Reshaping an antibody interface with ribosomal protein uL24

The starting design was an antibody Fv that sat against the strands and loops of large ribosomal subunit protein uL24, making most of its contacts through the heavy chain.

Target sequence: MAAKIRRDDEVIVLTGKDKGKRGKVKNVLSSGKVIVEGINLVKKHQKPVPALNQPGGIVEKEAAIQVSNVAIFNAATGKADRVGFRFEDGKKVRFFKSNSETIK

Starting design: VH: EVQLVESGGGLVQPGGSLKLSCAASGFTFSIYDMNWVRQAPGKGLEWVARIEAWVYGYDTYYADSVKDRFTISRDDSKNTAYLQMNNLKTEDTAVYYCARESLENDYALDYWGQGTLVTVSS VL: QTVVTQEPSLTVSPGGTVTLTCGSSTGAVTGGNDPNWVQQKPGQAPRGLIGSTSDRLSGTPARFSGSLLGGKAALTLSGVQPEDEAEYYCLLLYSELTVFGGGTKLTVL

This is the structural model for those sequences.
């Protein structure tokens, strides 16, 4: 089955502390989770790496969230949307259900 | 575990009104589209109405048989969907189920309540 | 008036294979109709079985498979069990509205 959410998609968060925020998908994980830019930030201890001039300390990094907690965002309509699938030139592509435009 | 519990059914005269409730638990209610489906005694299933999740604007859709008489709504703060039924007719007699729409499979109704009986009779 | 048509009843022996079909009065059924299937055992509330033509919903046994066949949606049960005796409904999307078929009563003898 083709995935509905892919890297580089703009998505909107559906629930939780980041509800209503948008971000670009950085990674799609095999566990059914995604990492979204600026979303689900957690504090993480980062060890110093002097050879890379990296001092360490506490940094914020995106933690993964369930893919079911995001919806694709359609920039053309300014709203969340749903993903459909169809064939174009023999290849299966995604499209936005609200306006039938192909997704990337 | 996903649970949906309908309530508010009962006996009502033709032309009357009734409001059904669907209390949800065991999942994040606000992100799911919710549906009402009815089943007249001894008959098949008939889809009645759908209300979309907040992110899609809470848009509503109705079967032609109930349009302009029934109103679907939801209160995400109470994890509850509603069906306001006005100008009831004898053909509206049925068990009314609420059903949750799958996030992965659009329009698929993955979990259902046990139903509440509405009887429209003089 | 859009009509979704299913066989009224079918019979299958335990361990057998049966295919239920779901046709549309508007023409051939495609993935754009988002065919899905619901099971209702006697005296029980319905449960979802199949979505998006062929995707098994949570808790659906592997012996249930969905497909498009000859311009109709199809539900195939392979290795039928006695507990599969139930009524099976298909549901098709037409624009923003969904329509149930009349249901197929499956008898396992």
């Amino acid at each position: 089955m083709a995935a509905k959410i892919r890297r580089d998609d703009e998505v909107i968060v559906l629930t939780g502390k980041d509800k209503g925020k948008r971000g670009k998908v950085k990674n799609v994980l095999s566990s059914g989770k995604v990492i979204v830019e600026g979303i689900n930030l957690v504090k993480k201890h980062q060890k110093p790496v002097p050879a890379l001039n990296q001092p360490g300390g506490i940094v914020e990094k995106e933690a993964a969230i369930q893919v079911s907690n995001v919806a694709i965002f359609n920039a053309a309509t300014g709203k969340a949307d749903r993903v459909g699938f169809r064939f174009e030139d023999g290849k299966k592509v995604r499209f936005f259900k609200s306006n039938s435009e192909t997704i990337k | 575990e996903v649970q949906l519990v309908e309530s508010g059914g009962g006996l009502v005269q033709p032309g009357g009104s009734l409001k059904l409730s669907c209390a949800a638990s065991g999942f994040t209610f606000s992100i799911y589209d919710m549906n009402w489906v009815r089943q007249a005694p001894g008959k098949g299933l008939e889809w009645v109405a759908r209300i979309e999740a907040w992110v899609y604007g809470y848009d509503t859709y109705y079967a032609d048989s109930v349009k302009d008489r029934f109103t679907i709504s939801r209160d995400d703060s109470k994890n509850t969907a509603y069906l306001q039924m006005n100008n009831l007719k004898t053909e509206d007699t049925a068990v009314y189920y609420c059903a949750r729409e799958s996030l992965e499979n659009d329009y698929a109704l993955d979990y259902w309540g046990q139903g509440t009986l509405v009887t429209v009779s003089s | 008036q859009t009509v979704v048509t299913q066989e009224p009843s079918l019979t299958v022996s335990p361990g057998g294979t049966v295919t239920l079909t779901c046709g549309s009065s508007t023409g051939a059924v495609t993935g754009g109709n988002d065919p899905n299937w619901v099971q209702q055992k006697p005296g029980q509330a319905p449960r979802g079985l199949i979505g998006s033509t062929s995707d098994r919903l949570s808790g659906t046994p592997a012996r249930f498979s969905g497909s498009l066949l000859g311009g109709k949606a199809a539900l195939t049960l392979s290795g039928v069990q006695p507990e599969d005796e139930a009524e099976y409904y298909c549901l098709l999307l037409y624009s923003e509205l969904t329509v149930f078929g009349g249901g197929t009563k499956l008898t396992v003898l």

Every structure here was computed, and every effect reflects a prediction model's rating of the interface, not a measurement. Numbering runs sequentially along each chain, not by an antibody scheme.

Heavy T28, I31, W54 and V55 covered the target's patch around I12, L14 and T15, while heavy Y56 lay along target A80, D81 and R82. Acidic side chains supplied salt bridges: heavy D33 and E52 to target R82, heavy D106 to target K4 and K97, and light D34 to target K97. A script made each new design from the best so far, called the template.

The first design combined heavy Y56K with light D34N, replacing the tyrosine on target A80, D81 and R82 and an acid paired with target K97. It ranked far worse than the start, and the model could not place it reliably. A lysine near target R82 may have been repelled, and asparagine cannot form a salt bridge, so either change could have been responsible.

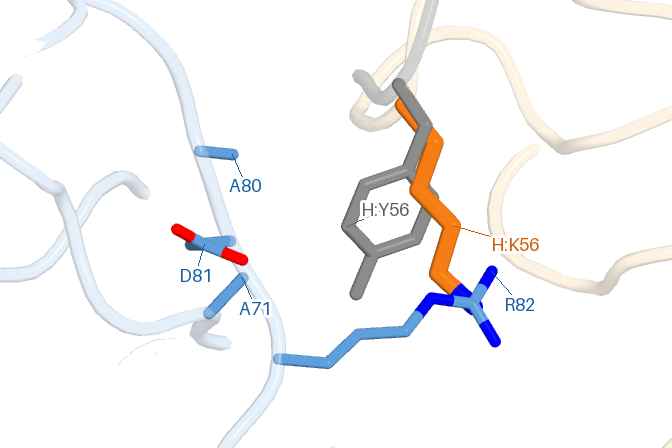
Heavy Y56K is overlaid on the earlier pose, with the old side chain gray, the new one orange and target A71, A80, D81 and R82 blue. In every panel, a dashed line is a polar contact in that particular model; a bond that most other predictions lack is treated as absent in the text.

Next came heavy I31L with light D55E. The isoleucine had rested on target L14 and T15, and the aspartate had grazed target M1. The calculation strongly disfavored the pair and gave no dependable pose. Both changes preserved chemical character, so branching or length may have mattered.

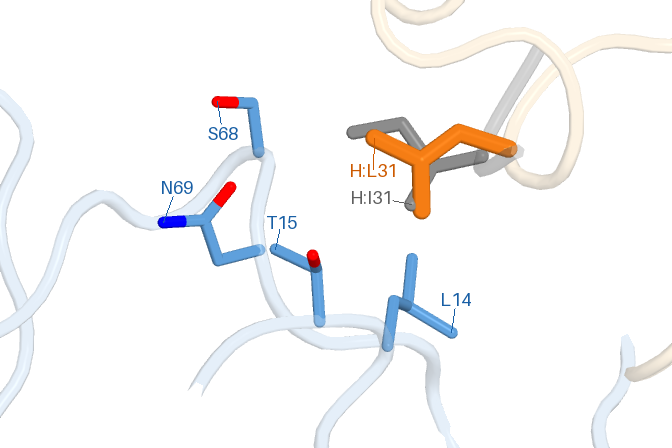
Heavy I31L is shown with target L14, T15, S68 and N69.

Heavy G57D added a side chain at a CDR-H2 position with no lasting target contact. This design came out far ahead in the prediction and became the template. The aspartate only brushed target K79, but neighboring heavy Y56 gained a hydrogen bond to the backbone of target D81, and light D55 settled against target M1. Replacing a flexible glycine may have steadied the loop, with the nearby lysine welcoming a negative charge.

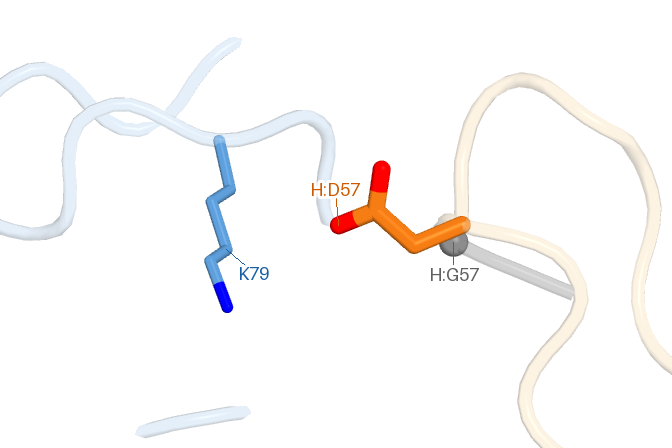
Heavy G57D is shown with target K79.

Light G31A added a methyl group to a CDR-L1 residue that stood clear of the target. The ranking hardly moved, and the template stayed. The alanine found no partner either.

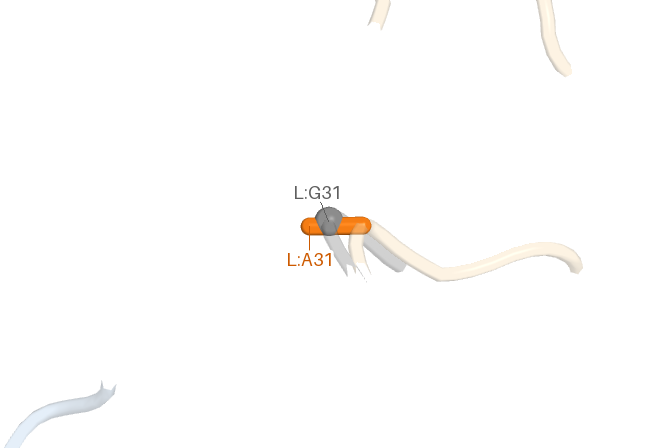
Light G31A appears with no target residue near enough to draw.

Heavy E52D/E104L shortened an acid paired with target R82 and replaced a glutamate whose backbone hydrogen-bonded to target K4. The design came out about level with the template and was not kept. Both interactions survived: aspartate still reached the arginine, and the backbone bond did not need a glutamate side chain.

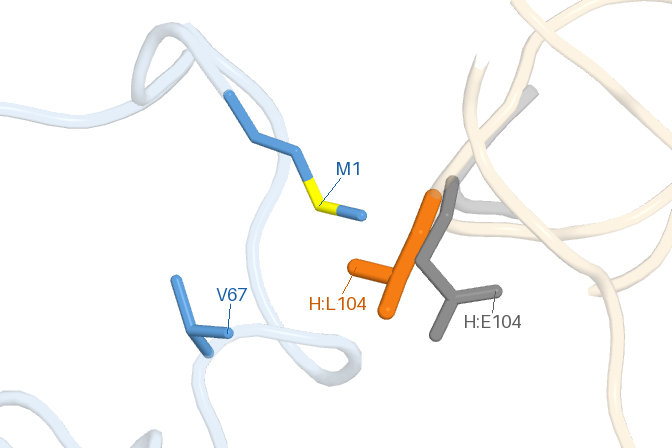
Heavy E104L is shown with target M1 and V67.

Heavy V55I/E104D enlarged the valine nestled against target I12, L14 and A80 and shortened the glutamate whose backbone held target K4. It ranked worse. The new residues kept the same partners, so the contacts offered no explanation. Crowding by the isoleucine was possible, but neither change was tested alone.

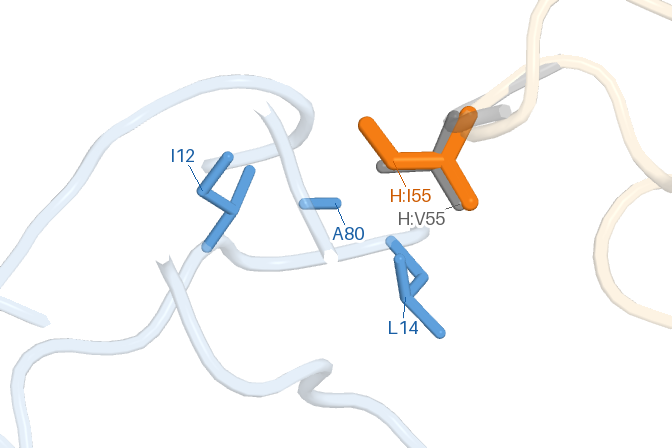
Heavy V55I is shown with target I12, L14 and A80.

Heavy D57G with light D55N restored the glycine near target K79 and neutralized the aspartate lying against target M1. The design fell far behind in the prediction, and its placement was uncertain. That fitted the earlier benefit of heavy D57, though the light change may have contributed.

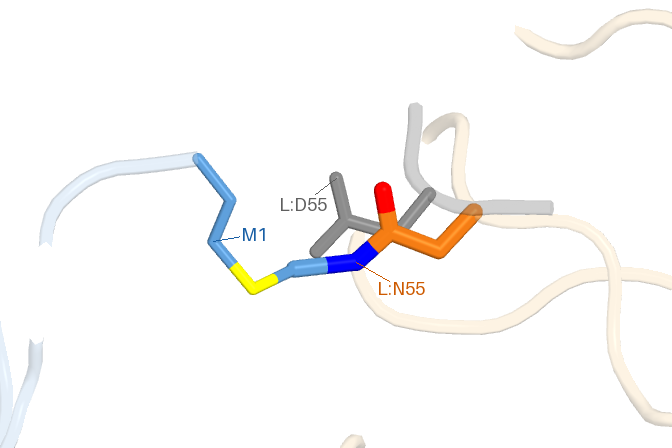
Light D55N is shown with target M1.

Heavy E52D returned alongside light G32E/Y94F. The heavy glutamate had paired with target R82, while neither light residue had a regular partner. The calculation favored this design, and all three changes entered the template. Heavy D52 kept the salt bridge, light E32 leaned on target F95, and light F94 remained out of contact. The added packing was a plausible reason, although no change was isolated.

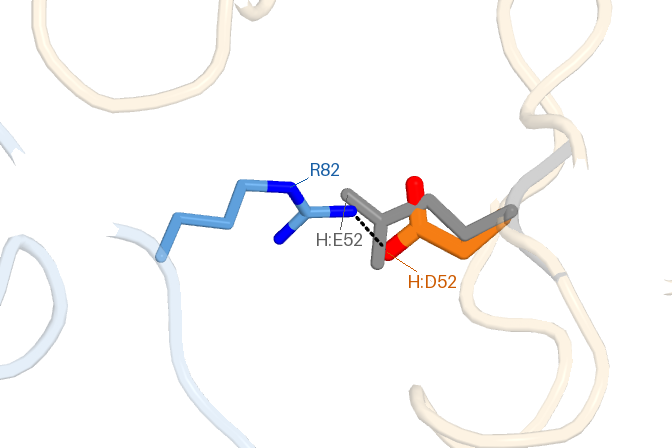
Heavy E52D is shown with target R82.

Heavy D33Q/Y56W altered another acid paired with target R82, along with the tyrosine that covered target A80 to R82 and bonded to the D81 backbone. It ranked far worse. The glutamine touched the arginine without a charge to offer, and the tryptophan kept the packing but lost the hydrogen bond. Heavy E101 and D106 formed new salt bridges to target R82, which apparently could not make up for those losses.

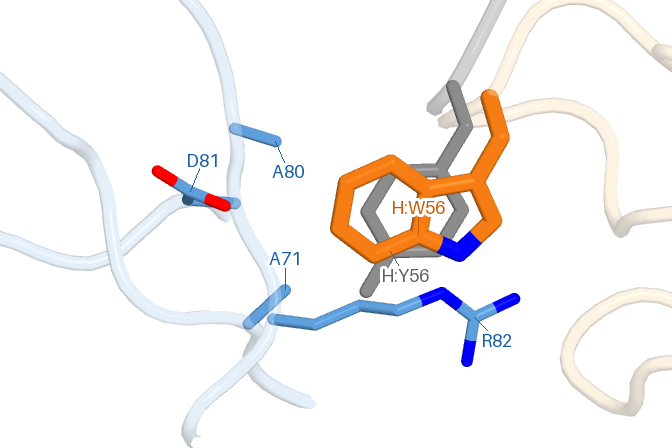
Heavy Y56W is shown with target A71, A80, D81 and R82.

Light G31A was then tried on the newer template, where the glycine still lacked a stable contact. The calculation had no real preference, and glycine stayed. The alanine again seemed too small to engage the target.

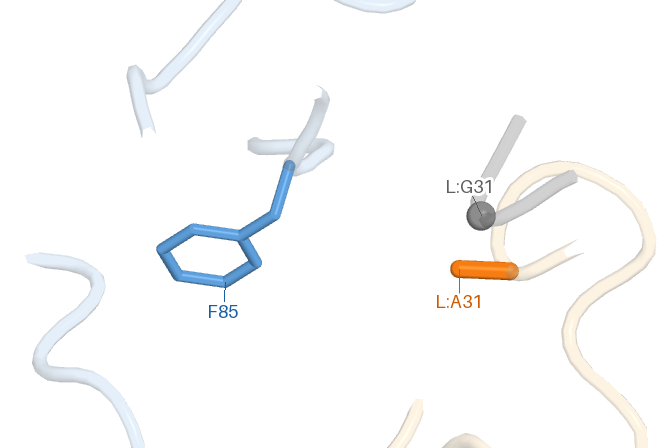
Light G31A is shown with target F85.

Heavy D52Y put an aromatic ring in place of an aspartate salt-bridged to target R82. This design came out behind the template. The tyrosine lay against the arginine, but the charge pairing was gone. Since both glutamate and aspartate had served here, negative charge probably mattered more than size.

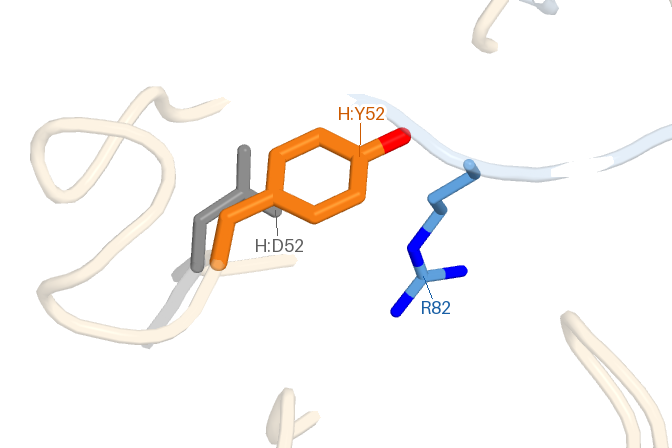
Heavy D52Y is shown with target R82.

Heavy Y56A with light D34E/D55L removed the ring on target A80 to R82, lengthened the acid paired with target K97, and put leucine where aspartate had met target M1. The combination was heavily disfavored by the calculation. With no trustworthy pose, the loss could not be divided among the changes.

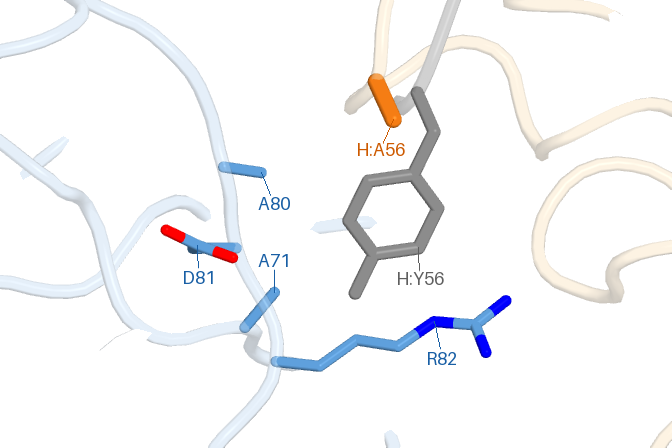
Heavy Y56A, from the combined design, is shown with target A71, A80, D81 and R82.

Heavy Y56A was next made alone, removing the side chain that lay along target A80 to R82 at the site of the hydrogen bond to D81. It too ranked far worse and could not be placed with confidence. Losing this tyrosine was therefore enough by itself, which suggested that it anchored CDR-H2 on the target.

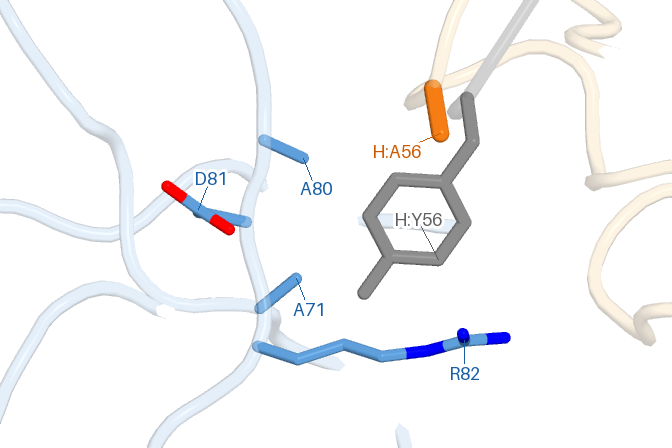
Heavy Y56A alone is shown with target A71, A80, D81 and R82.

Heavy E104L was combined with light G31A/T98S. Of the old residues, only the glutamate had a steady contact, through its backbone to target K4. The design ranked about the same and was set aside. The leucine skimmed target K4 and V67, the alanine skimmed target F85, and the serine stayed clear. Heavy V55 lost target A80 and heavy D106 lost its bridge to target K97, so those contacts appeared dispensable here.

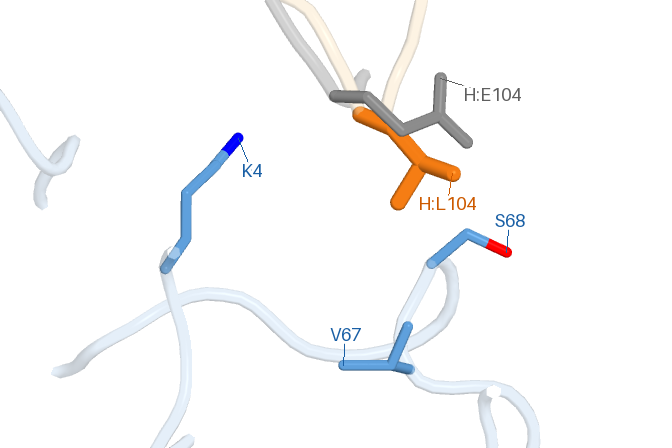
Heavy E104L is shown with target K4, V67 and S68.

Heavy D110A with light E32D removed a CDR-H3 charge that had no target partner and shortened the acid resting on target F95. The pair came out ahead in the prediction and was carried forward. Light D32 stayed on target F95 and hydrogen-bonded through its backbone to target K97. Light S52 gained packing on target F85 and a backbone bond to target K92. Heavy D106 traded its bridge to target K97 for a bond to the backbone of target V83, and heavy E104 released target K4. The interface seemed to have resettled with more light chain involvement, through either change or both.

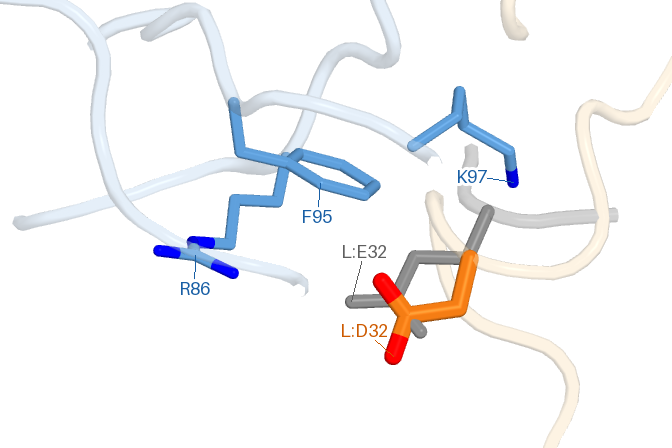
Light E32D is shown with target R86, F95 and K97.

Light G31Y/D32L replaced a glycine that now grazed target F85 and F95, and the aspartate contacting target F95 and K97. It was neither favored nor disfavored, leaving the template in place. The tyrosine reached target F87, and the leucine kept F95 but lost the backbone bond. Heavy E104 and D106 reverted to their earlier partners, while heavy Y107 came off target R82 and light S52 off target F85. Gains and losses may have cancelled.

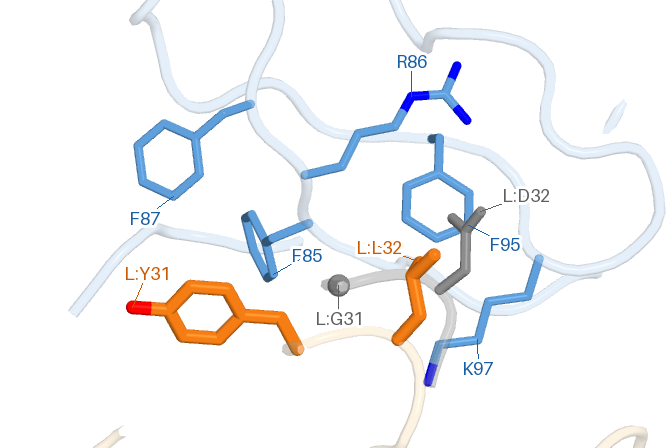
Light G31Y/D32L is shown with target F85, R86, F87, F95 and K97.

Light D34W exchanged the acid paired with target K97 for a large aromatic side chain. The prediction put it roughly even with the template, and it was not adopted. The tryptophan spread over target V83, G84, F95 and K97 and hydrogen-bonded to the V83 backbone. Nearby polar contacts shifted, with light D32, for example, giving up target K97 for a salt bridge to target R86. Broad packing plausibly compensated for the lost charge pair.

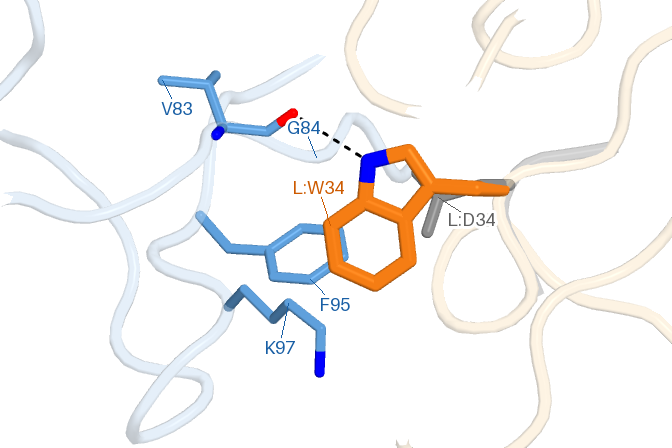
Light D34W is shown with target V83, G84, F95 and K97.

The best design overall carried heavy E52D/G57D/D110A and light G32D/Y94F. It ranked far better than the start, and its interface was predicted with confidence.

Final design: VH: EVQLVESGGGLVQPGGSLKLSCAASGFTFSIYDMNWVRQAPGKGLEWVARIDAWVYDYDTYYADSVKDRFTISRDDSKNTAYLQMNNLKTEDTAVYYCARESLENDYALAYWGQGTLVTVSS VL: QTVVTQEPSLTVSPGGTVTLTCGSSTGAVTGDNDPNWVQQKPGQAPRGLIGSTSDRLSGTPARFSGSLLGGKAALTLSGVQPEDEAEYYCLLLFSELTVFGGGTKLTVL

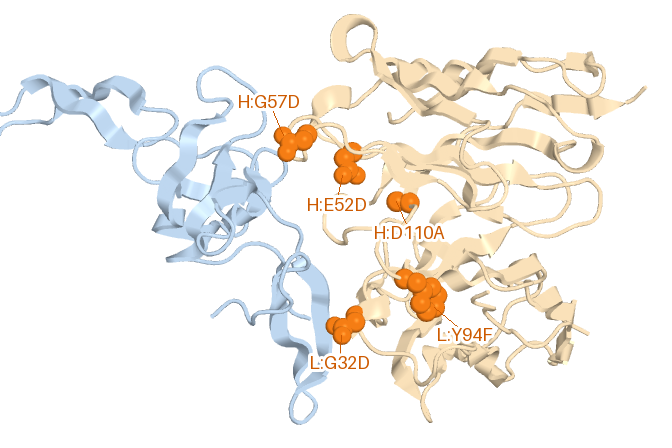
The final complex is shown with the target pale blue, the binder pale orange and side chains that differ from the start as orange spheres.

The predictions favored a binder built around target A80 to R82. That meant tyrosine at heavy 56 for packing and a hydrogen bond to the target's backbone, an acid of either length at heavy 52, and probably an acid at heavy 33. Aspartate was strongly preferred to glycine at heavy 57, despite little direct contact. On the target's L14 patch, the best design retained the hydrophobic heavy I31, W54 and V55.

On the light chain, the favored arrangement placed D32 against target F95 and K97, and CDR-L2 against target F85, F87 and K92, with light D55 forming a salt bridge to that lysine. Light 31, 32 and 34 and heavy 104 tolerated quite different side chains. The clearest things to avoid were losing heavy Y56 and removing negative charge beside target R82. Changes at heavy 31, heavy 55 and light 55 also deserved caution, since every design containing one ranked lower, although each came with other changes.